# Shaping a nanobody against a DUF433 protein

The surface this nanobody covers belongs to a DUF433 domain-containing protein from Thermoproteota. It combines greasy and aromatic side chains on helices with neighbouring loops that offer exposed backbone and an arginine. Every structure and outcome here is computed rather than measured.

Target sequence: MPVVKTPGVLGGSARIEGTRIAVWMIVSLIRSGWTVEQILEEYPGLTREQVEEALAYYEEHRDEVDGEIERADELWEIGKRHSEADLRAREAEEALRRALREAG

Starting nanobody: DVQLVESGGGLVQPGGSLRLSCAYSGSYYYILLADWYRQAPGKERELVAGIESIGEDYADSTNYADSVKGRFTISRDSAKNTVYLQMNSLKPEDTAVYYCNALGGGRRSIGIYWGQGTQVTVSS

In silico complex, binder last:
Amino acid sequence: MPVVKTPGVLGGSARIEGTRIAVWMIVSLIRSGWTVEQILEEYPGLTREQVEEALAYYEEHRDEVDGEIERADELWEIGKRHSEADLRAREAEEALRRALREAG
Amino acid sequence: DVQLVESGGGLVQPGGSLRLSCAYSGSYYYILLADWYRQAPGKERELVAGIESIGEDYADSTNYADSVKGRFTISRDSAKNTVYLQMNSLKPEDTAVYYCNALGGGRRSIGIYWGQGTQVTVSS
């Protein structure tokens, strides 16, 4: 039983049993250009068979997993806007400090 | 793009406490989840605790390995970009290198990130 759902673990997302690696994470990494070999290198103890079973799960449950990826993408867009706003705020603060130093 | 730096490890007597920190830095947009793992000599790296903020309308949720439930607490301070592992009632079997792990979005794509580890030694 290599793919399981547990309430309270990864929001109930389908995941590789015994891990905190969701099917949607595997799909997202592969879409981003990761190979299975690269994924296996980053998660000690993860096997190729487990990754292949996660991908097989995706083939049978595309709408579910794609919806989870869309949710994650929304979180990234929120984080991107926050990060860009923080950078602009720091640049403005630094400019003010520079102006005060020159006046003083 | 994301860098993880653990700190707070050290030597402690059985029954003592330590607080580990994992600070995130570098270019990133969002950290989706953060986990603590540990690896004792001669053993495989194992999950200790995880914290996540995934999905609609829920607060951070936490998960723990059975061996640490009730003794360890994972928490997040998003203002400091830091995840903590409070370790109480430490036992010799908690001796290990502790690693933080994150899944998040960097400038180019989703990524998996690991810290370099911090040693925790529980010895009488």

Residues are numbered sequentially along each chain, not by an antibody convention. All substitutions are in the binder, and each design is compared with the template, the best design so far.

## 1. Asp35Gln

Asp35, in the binder's CDR1, packs against the target's Arg20 and forms a salt bridge with it. Can neutral glutamine do the same job?

Predicted affinity falls. Gln35 only grazes Arg20, and new contacts elsewhere, including a salt bridge from binder Arg107 to target Glu77, do not compensate. The negative charge probably matters here.

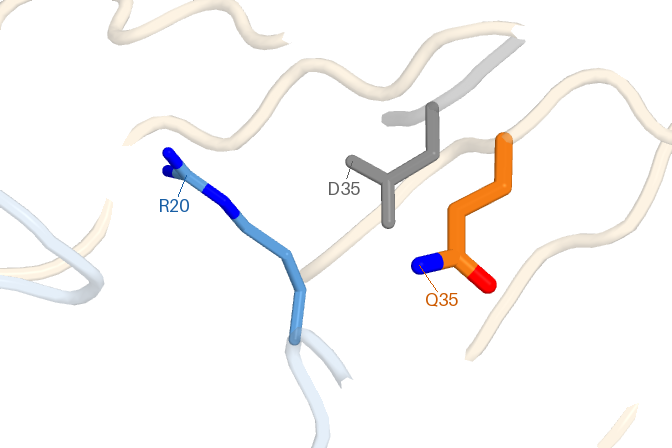
Asp35Gln beside target Arg20, with the old side chain gray, the new one orange and target residues blue. Only one of the repeated predictions is pictured each time, with dashes for its possible hydrogen bonds; the discussion ignores those that don't recur across predictions.

## 2. Leu33Tyr + Tyr58Leu + Asn101Arg + Gly105Ser

Leu33 in CDR1 rests on the target's Met25, while Tyr58 in CDR2 has no steady partner. In CDR3, Asn101 brushes target Tyr43 and Gly105 brushes target Trp76. What happens when all four change?

The design ranks far lower, and no reliable binding pose emerges. The bulkier tyrosine and arginine may crowd the interface, but no single substitution can be blamed.

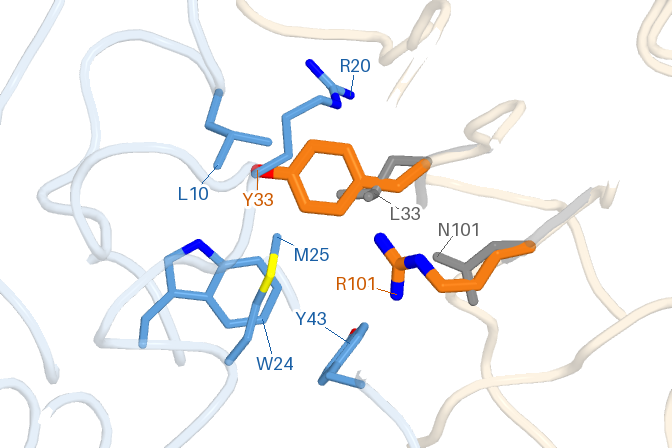
Leu33Tyr and Asn101Arg, laid onto the earlier pose, with target Leu10, Arg20, Trp24, Met25 and Tyr43.

## 3. Ile112Val

Ile112, in CDR3, nestles against the target's Leu29, Trp34, Glu42 and Tyr43. What does removing one carbon do?

The modelled interface improves, and this design becomes the template. Val112 keeps the same partners, while binder Leu103 gains packing on target Trp24. Valine is still branched and nonpolar, and its smaller size may let the loop settle closer.

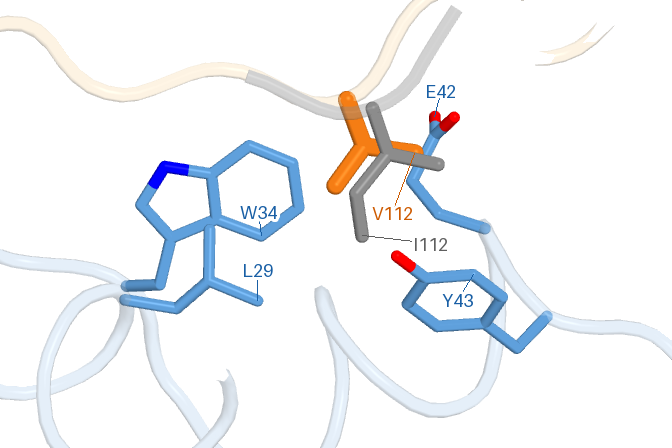
Ile112Val among target Leu29, Trp34, Glu42 and Tyr43.

## 4. Asp35Gln + Tyr58Trp + Gly106Glu + Arg107Tyr

Asp35 pairs with the target's Arg20, and Tyr58 now lies on target Ile78. In CDR3, Gly106 skims target Trp76, while Arg107 packs on target Asp73 and makes a backbone hydrogen bond to target Ser32. How does this combination fare?

It scores far below the template, with no dependable pose. Asp35Gln was unfavourable alone and plausibly contributes, though the other substitutions may add to the loss.

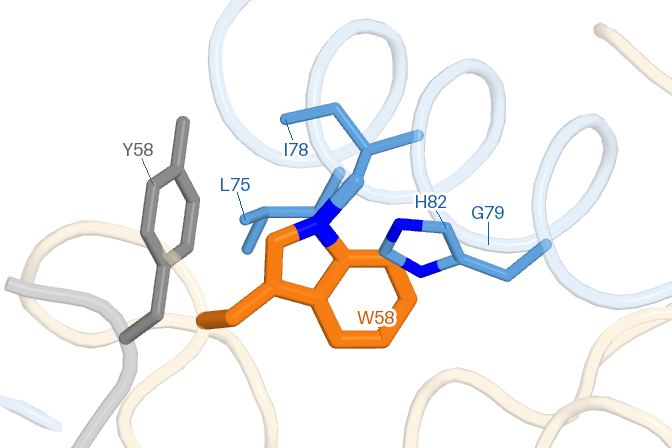
Tyr58Trp near target Leu75, Ile78, Gly79 and His82.

## 5. Tyr28Arg + Asp35Arg + Arg107His + Ser109Tyr

Tyr28 in CDR1 leans on the target's Glu84, and Asp35 bridges to target Arg20. Arg107 meets target Ser32 and Asp73, and Ser109 lightly touches that same serine. Does rearranging the charges help?

Predicted affinity falls sharply, and the binder cannot be placed with confidence. Arg35 would set a positive charge against target Arg20, a likely source of repulsion, although this design does not isolate it.

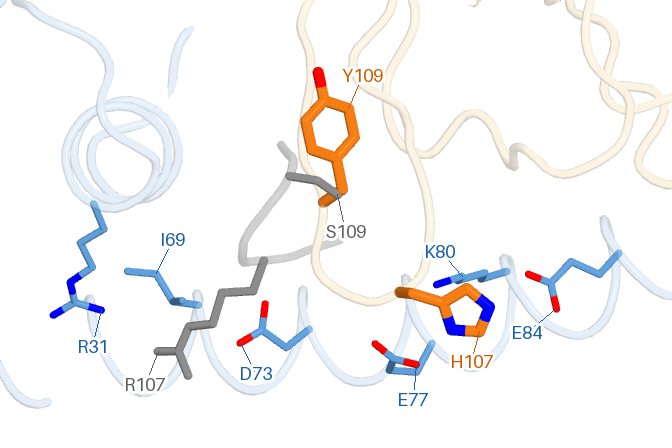
Arg107His and Ser109Tyr, laid onto the earlier pose, with target Arg31, Ile69, Asp73, Glu77, Lys80 and Glu84.

## 6. Gly105Ala

Gly105, in CDR3, makes only glancing contact with the target's Trp76. What does a methyl group bring?

The modelled interaction gets weaker, even though Ala105 now packs on Trp76. The contacts do not explain this. Perhaps the loop needs a backbone shape that glycine adopts more easily.

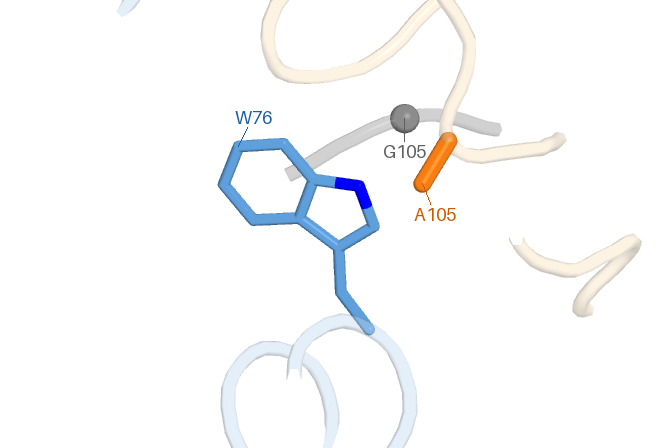
Gly105Ala next to target Trp76.

## 7. Gly55Leu

Gly55, in CDR2, has no lasting contact with the target. Is there a use for a hydrophobic side chain here?

This design ranks lower. Leu55 just reaches target Leu75, and binder Glu52 gains a hydrogen bond to the backbone of target Gly11, but binder Ile54 loses its packing on target Leu10. The loop seems to shift at the expense of a useful contact.

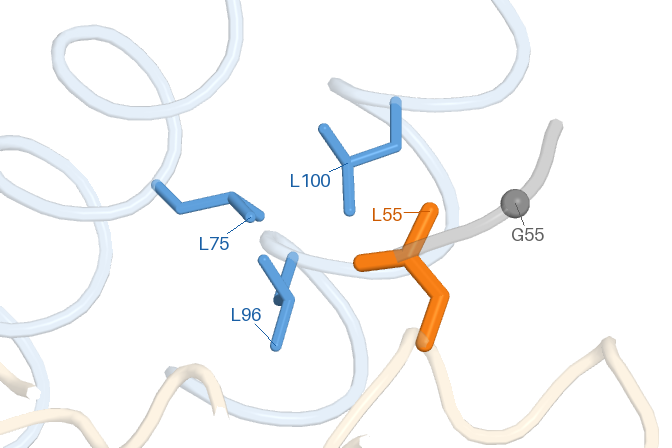
Gly55Leu, with the old binder laid onto the new pose, near target Leu75, Leu96 and Leu100.

## 8. Glu52Asp

Glu52, in CDR2, forms a salt bridge with the target's Arg20, packs on target Leu10 and hydrogen bonds to that leucine's backbone. How does a shorter acid compare?

Predicted affinity rises, making this the new template. Asp52 preserves those interactions, binder Ile51 adds a backbone hydrogen bond to target Arg20, and binder Ile54 packs on target Gly11. The shorter side chain probably draws CDR2 closer while keeping the charge pair.

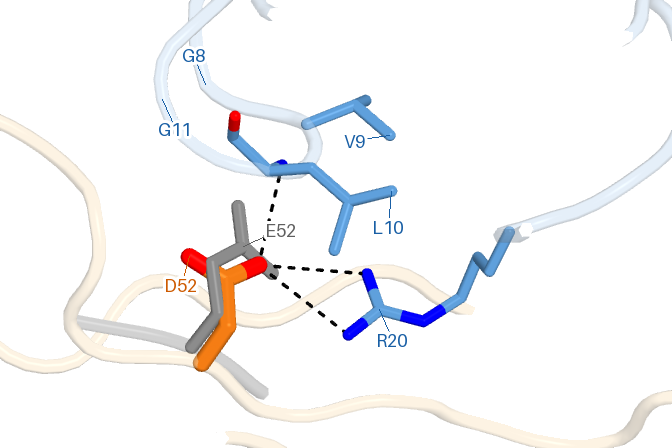
Glu52Asp with target Gly8, Val9, Leu10, Gly11 and Arg20.

## 9. Leu32Val + Gly50Leu + Arg108Met + Ser109Ala

Leu32 in CDR1 sits against the target's Trp24, Ala72 and Leu75, and Gly50 in CDR2 grazes target Arg20. Arg108 and Ser109 in CDR3 have no steady partners. Where does this set of nonpolar replacements lead?

The design scores far below the template and yields no trustworthy pose. Valine may lack the reach of Leu32, or Leu50 may crowd target Arg20, but these possibilities cannot be separated.

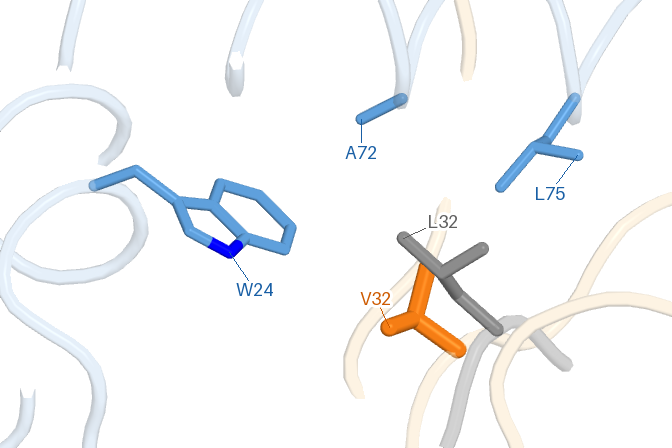
Leu32Val beside target Trp24, Ala72 and Leu75.

## 10. Ile110Met

Ile110, in CDR3, lies across the target's Ser28 and Leu29. Does a longer, unbranched side chain make a difference?

Predicted affinity is about the same, so the template stays. Met110 keeps that packing and adds backbone hydrogen bonds to target Ser32 and Trp34, while binder Trp114 loses its packing on target Pro44. Gains and losses may simply cancel.

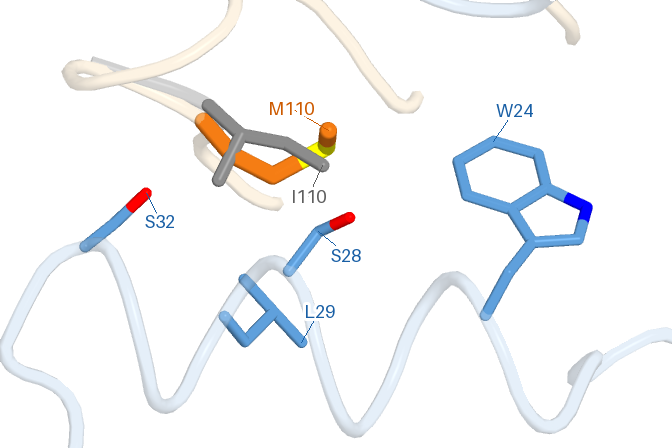
Ile110Met with target Trp24, Ser28, Leu29 and Ser32.

## 11. Ile31Trp

Ile31 belongs to CDR1 but makes no consistent target contact. What comes of a large aromatic ring here?

The ranking hardly moves, and the template is kept. Trp31 finds no partner either, which probably explains the indifference. Changes elsewhere are mixed: binder Tyr28 meets target Lys80, binder Trp114 leaves target Pro44, and target Arg90 gains both a salt bridge with binder Asp77 and a like-charged neighbour in binder Lys80.

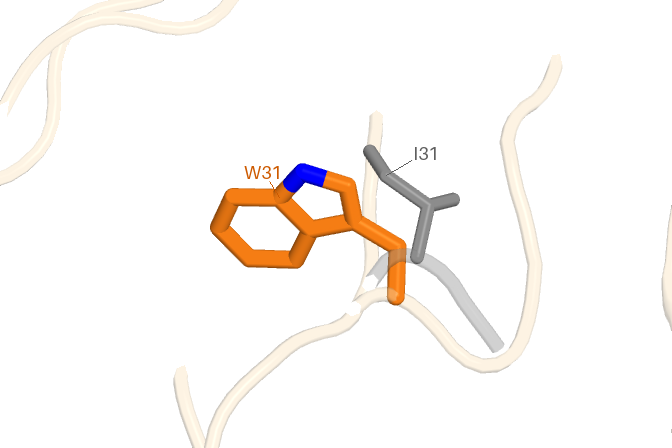
Ile31Trp, with no target residue close enough to be drawn.

## 12. Gly106Leu

Gly106, in CDR3, only skims the target's Trp76. How does leucine behave in its place?

The modelled interaction is essentially unchanged, and the template stands. Leu106 makes no steady contact, so this position appears to have room for leucine but little for it to grip.

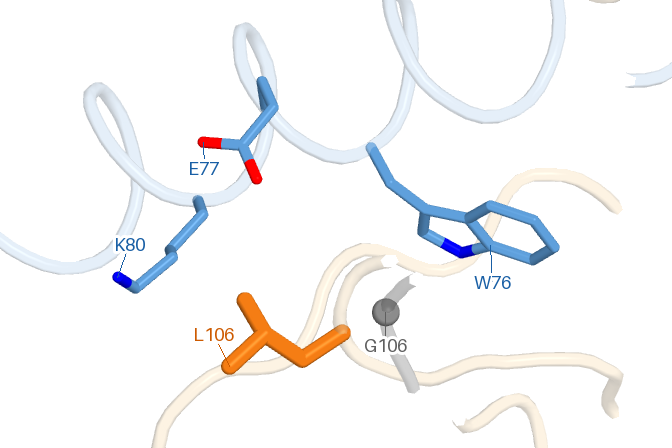
Gly106Leu near target Trp76, Glu77 and Lys80.

## 13. Tyr28Arg + Ser53Met + Glu56Asp + Val112Arg

Tyr28, Ser53 and Glu56 lightly touch the target's Lys80, Leu75 and Arg71, respectively. Val112 packs among target Leu29, Trp34, Glu42 and Tyr43. What follows from changing them together?

The modelled interface deteriorates badly. Arg112 retains only Tyr43, and binder Leu103 loses target Met25. Arg28 and Met53 make only faint contacts, and Asp56 has no steady one. A long, charged side chain in the largely nonpolar site around position 112 is the main suspect, though it is not tested alone.

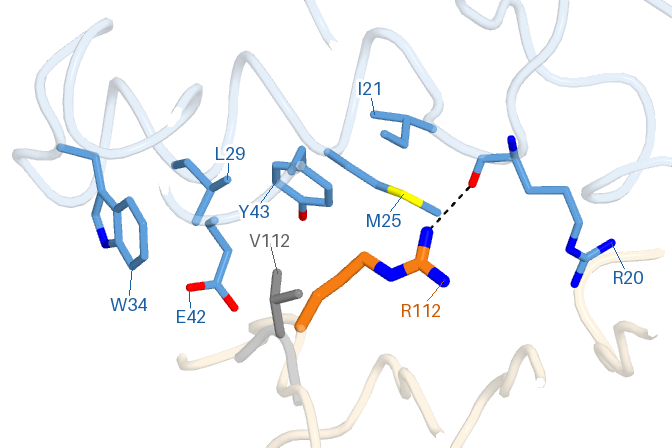
Val112Arg with target Arg20, Ile21, Met25, Leu29, Trp34, Glu42 and Tyr43.

## 14. Tyr58Met

Tyr58, in CDR2, now rests on the target's Leu75 and Ile78. Does its aromatic ring matter?

The design scores level with the template and is not carried forward. Met58 covers the same residues, suggesting that a flexible hydrophobic chain serves about as well here as the ring.

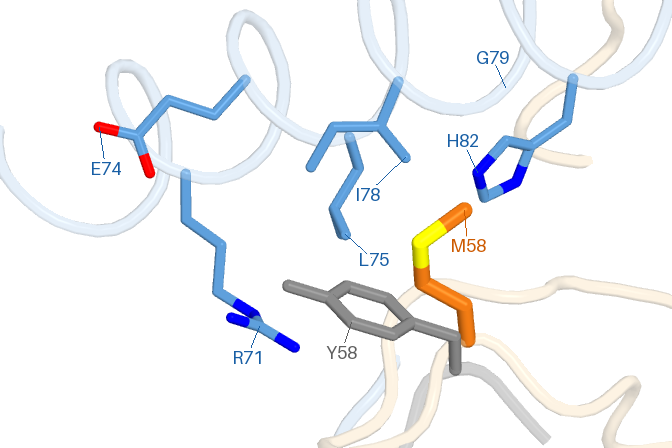
Tyr58Met along target Arg71, Glu74, Leu75, Ile78, Gly79 and His82.

## 15. Gly50Ser

Gly50, in CDR2, is just within reach of the target's Arg20. What does a small hydrogen-bonding side chain do there?

Predicted affinity falls steeply. Ser50 packs on Arg20 and hydrogen bonds to it, but binder Asn63 loses its own hydrogen bond to that arginine. Binder Ile54 also leaves target Gly11, and binder Trp114 leaves target Pro44. Even a small side chain seems to disturb this tight arrangement, which would also fit the earlier design containing Gly50Leu.

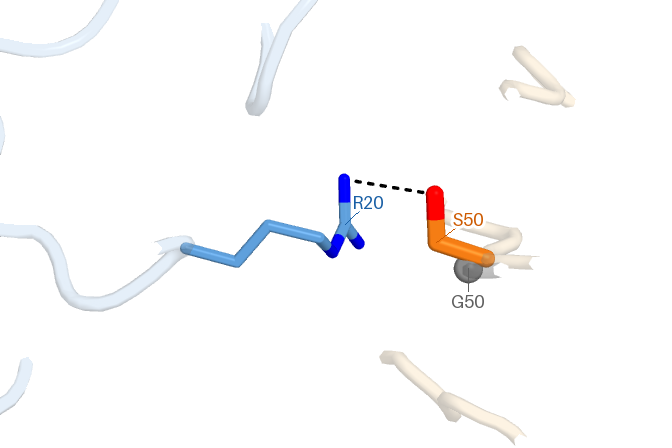
Gly50Ser beside target Arg20.

## 16. Asp52Asn

Asp52 links the target's Arg20, through a salt bridge, with target Leu10, through packing and a hydrogen bond to its backbone. Is an amide of nearly identical shape equivalent?

The modelled interaction gets much weaker. Asn52 still packs on Leu10 and hydrogen bonds to Arg20, but the salt bridge and the bond to the backbone disappear. Binder Ile54 slips off target Leu10 and Gly11, and binder Trp114 off target Pro44. Since both acids keep these polar links, the carboxylate probably anchors CDR2.

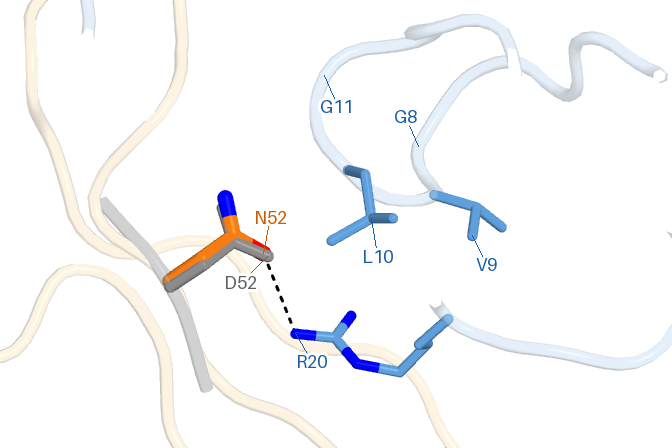
Asp52Asn with target Gly8, Val9, Leu10, Gly11 and Arg20.

## 17. Tyr28Phe + Glu56Asn + Leu103Phe + Gly106Leu

Tyr28, Glu56 and Gly106 brush the target's Lys80, Arg71 and Trp76, respectively. Leu103, in CDR3, packs on target Trp24 and Met25. How does this combination compare?

It ranks higher and becomes the template. Phe103 keeps both partners and extends to target Leu29, while Phe28 and Asn56 make no steady contact and Leu106 only grazes Trp76. The gain comes despite lost contacts from binder Ile54, Gly55 and Ser61 to target Leu75, Arg71 and Gly8, respectively. Fuller hydrophobic packing by Phe103 is a plausible cause, especially as Gly106Leu alone was neutral, but no design isolates it.

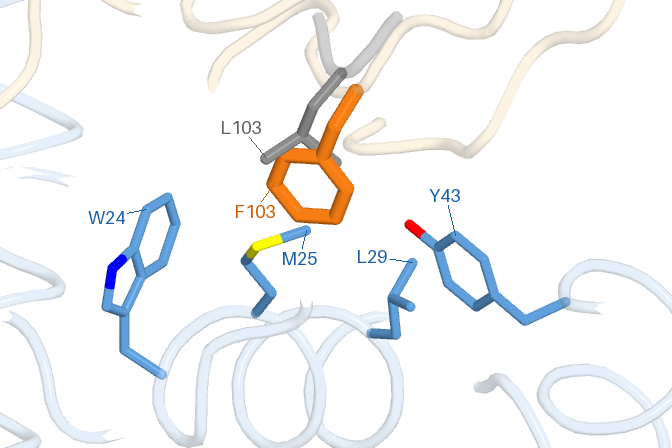
Leu103Phe against target Trp24, Met25, Leu29 and Tyr43.

## What this target wants from a binder

That last design is the best overall, ranking far above the start with a confidently predicted interface. It carries Tyr28Phe + Glu52Asp + Glu56Asn + Leu103Phe + Gly106Leu + Ile112Val.

Final nanobody: DVQLVESGGGLVQPGGSLRLSCAYSGSFYYILLADWYRQAPGKERELVAGIDSIGNDYADSTNYADSVKGRFTISRDSAKNTVYLQMNSLKPEDTAVYYCNAFGGLRRSIGVYWGQGTQVTVSS

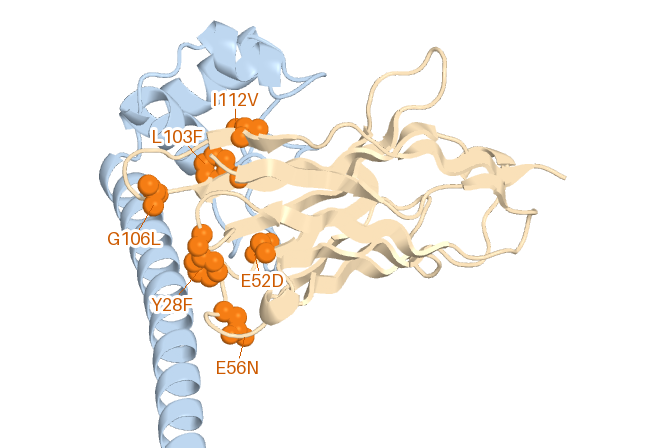
The final complex, with the target pale blue, the binder pale orange and side chains that differ from the start as orange spheres.

The predictions favour negative charge around the target's Arg20. Binder positions 35 and 52 both do best with aspartate among the residues tried, with Asn63 adding a hydrogen bond and Gly50 leaving room. Beside them, binder Ile54 covers target Leu10, Gly11 and Trp24.

On the helices, the predictions favour well-fitted nonpolar side chains. Compact Val112 suits the site formed by target Leu29, Trp34, Glu42 and Tyr43. Binder Phe103 spans target Trp24, Met25 and Leu29, supported by binder Leu33 and Ile110, while binder Tyr30 and Leu32 cover the stretch from target Ala72 to Gly79. Positions 58 and 110 tolerate methionine, and positions 31 and 106 accept more bulk with no evident benefit on their own.

The models argue against removing either acid facing Arg20, against adding side chains at binder glycines 50, 55 and 105, and probably against a long, charged residue at 112. Above all, they favour additions that leave the neighbouring interactions around Arg20 intact.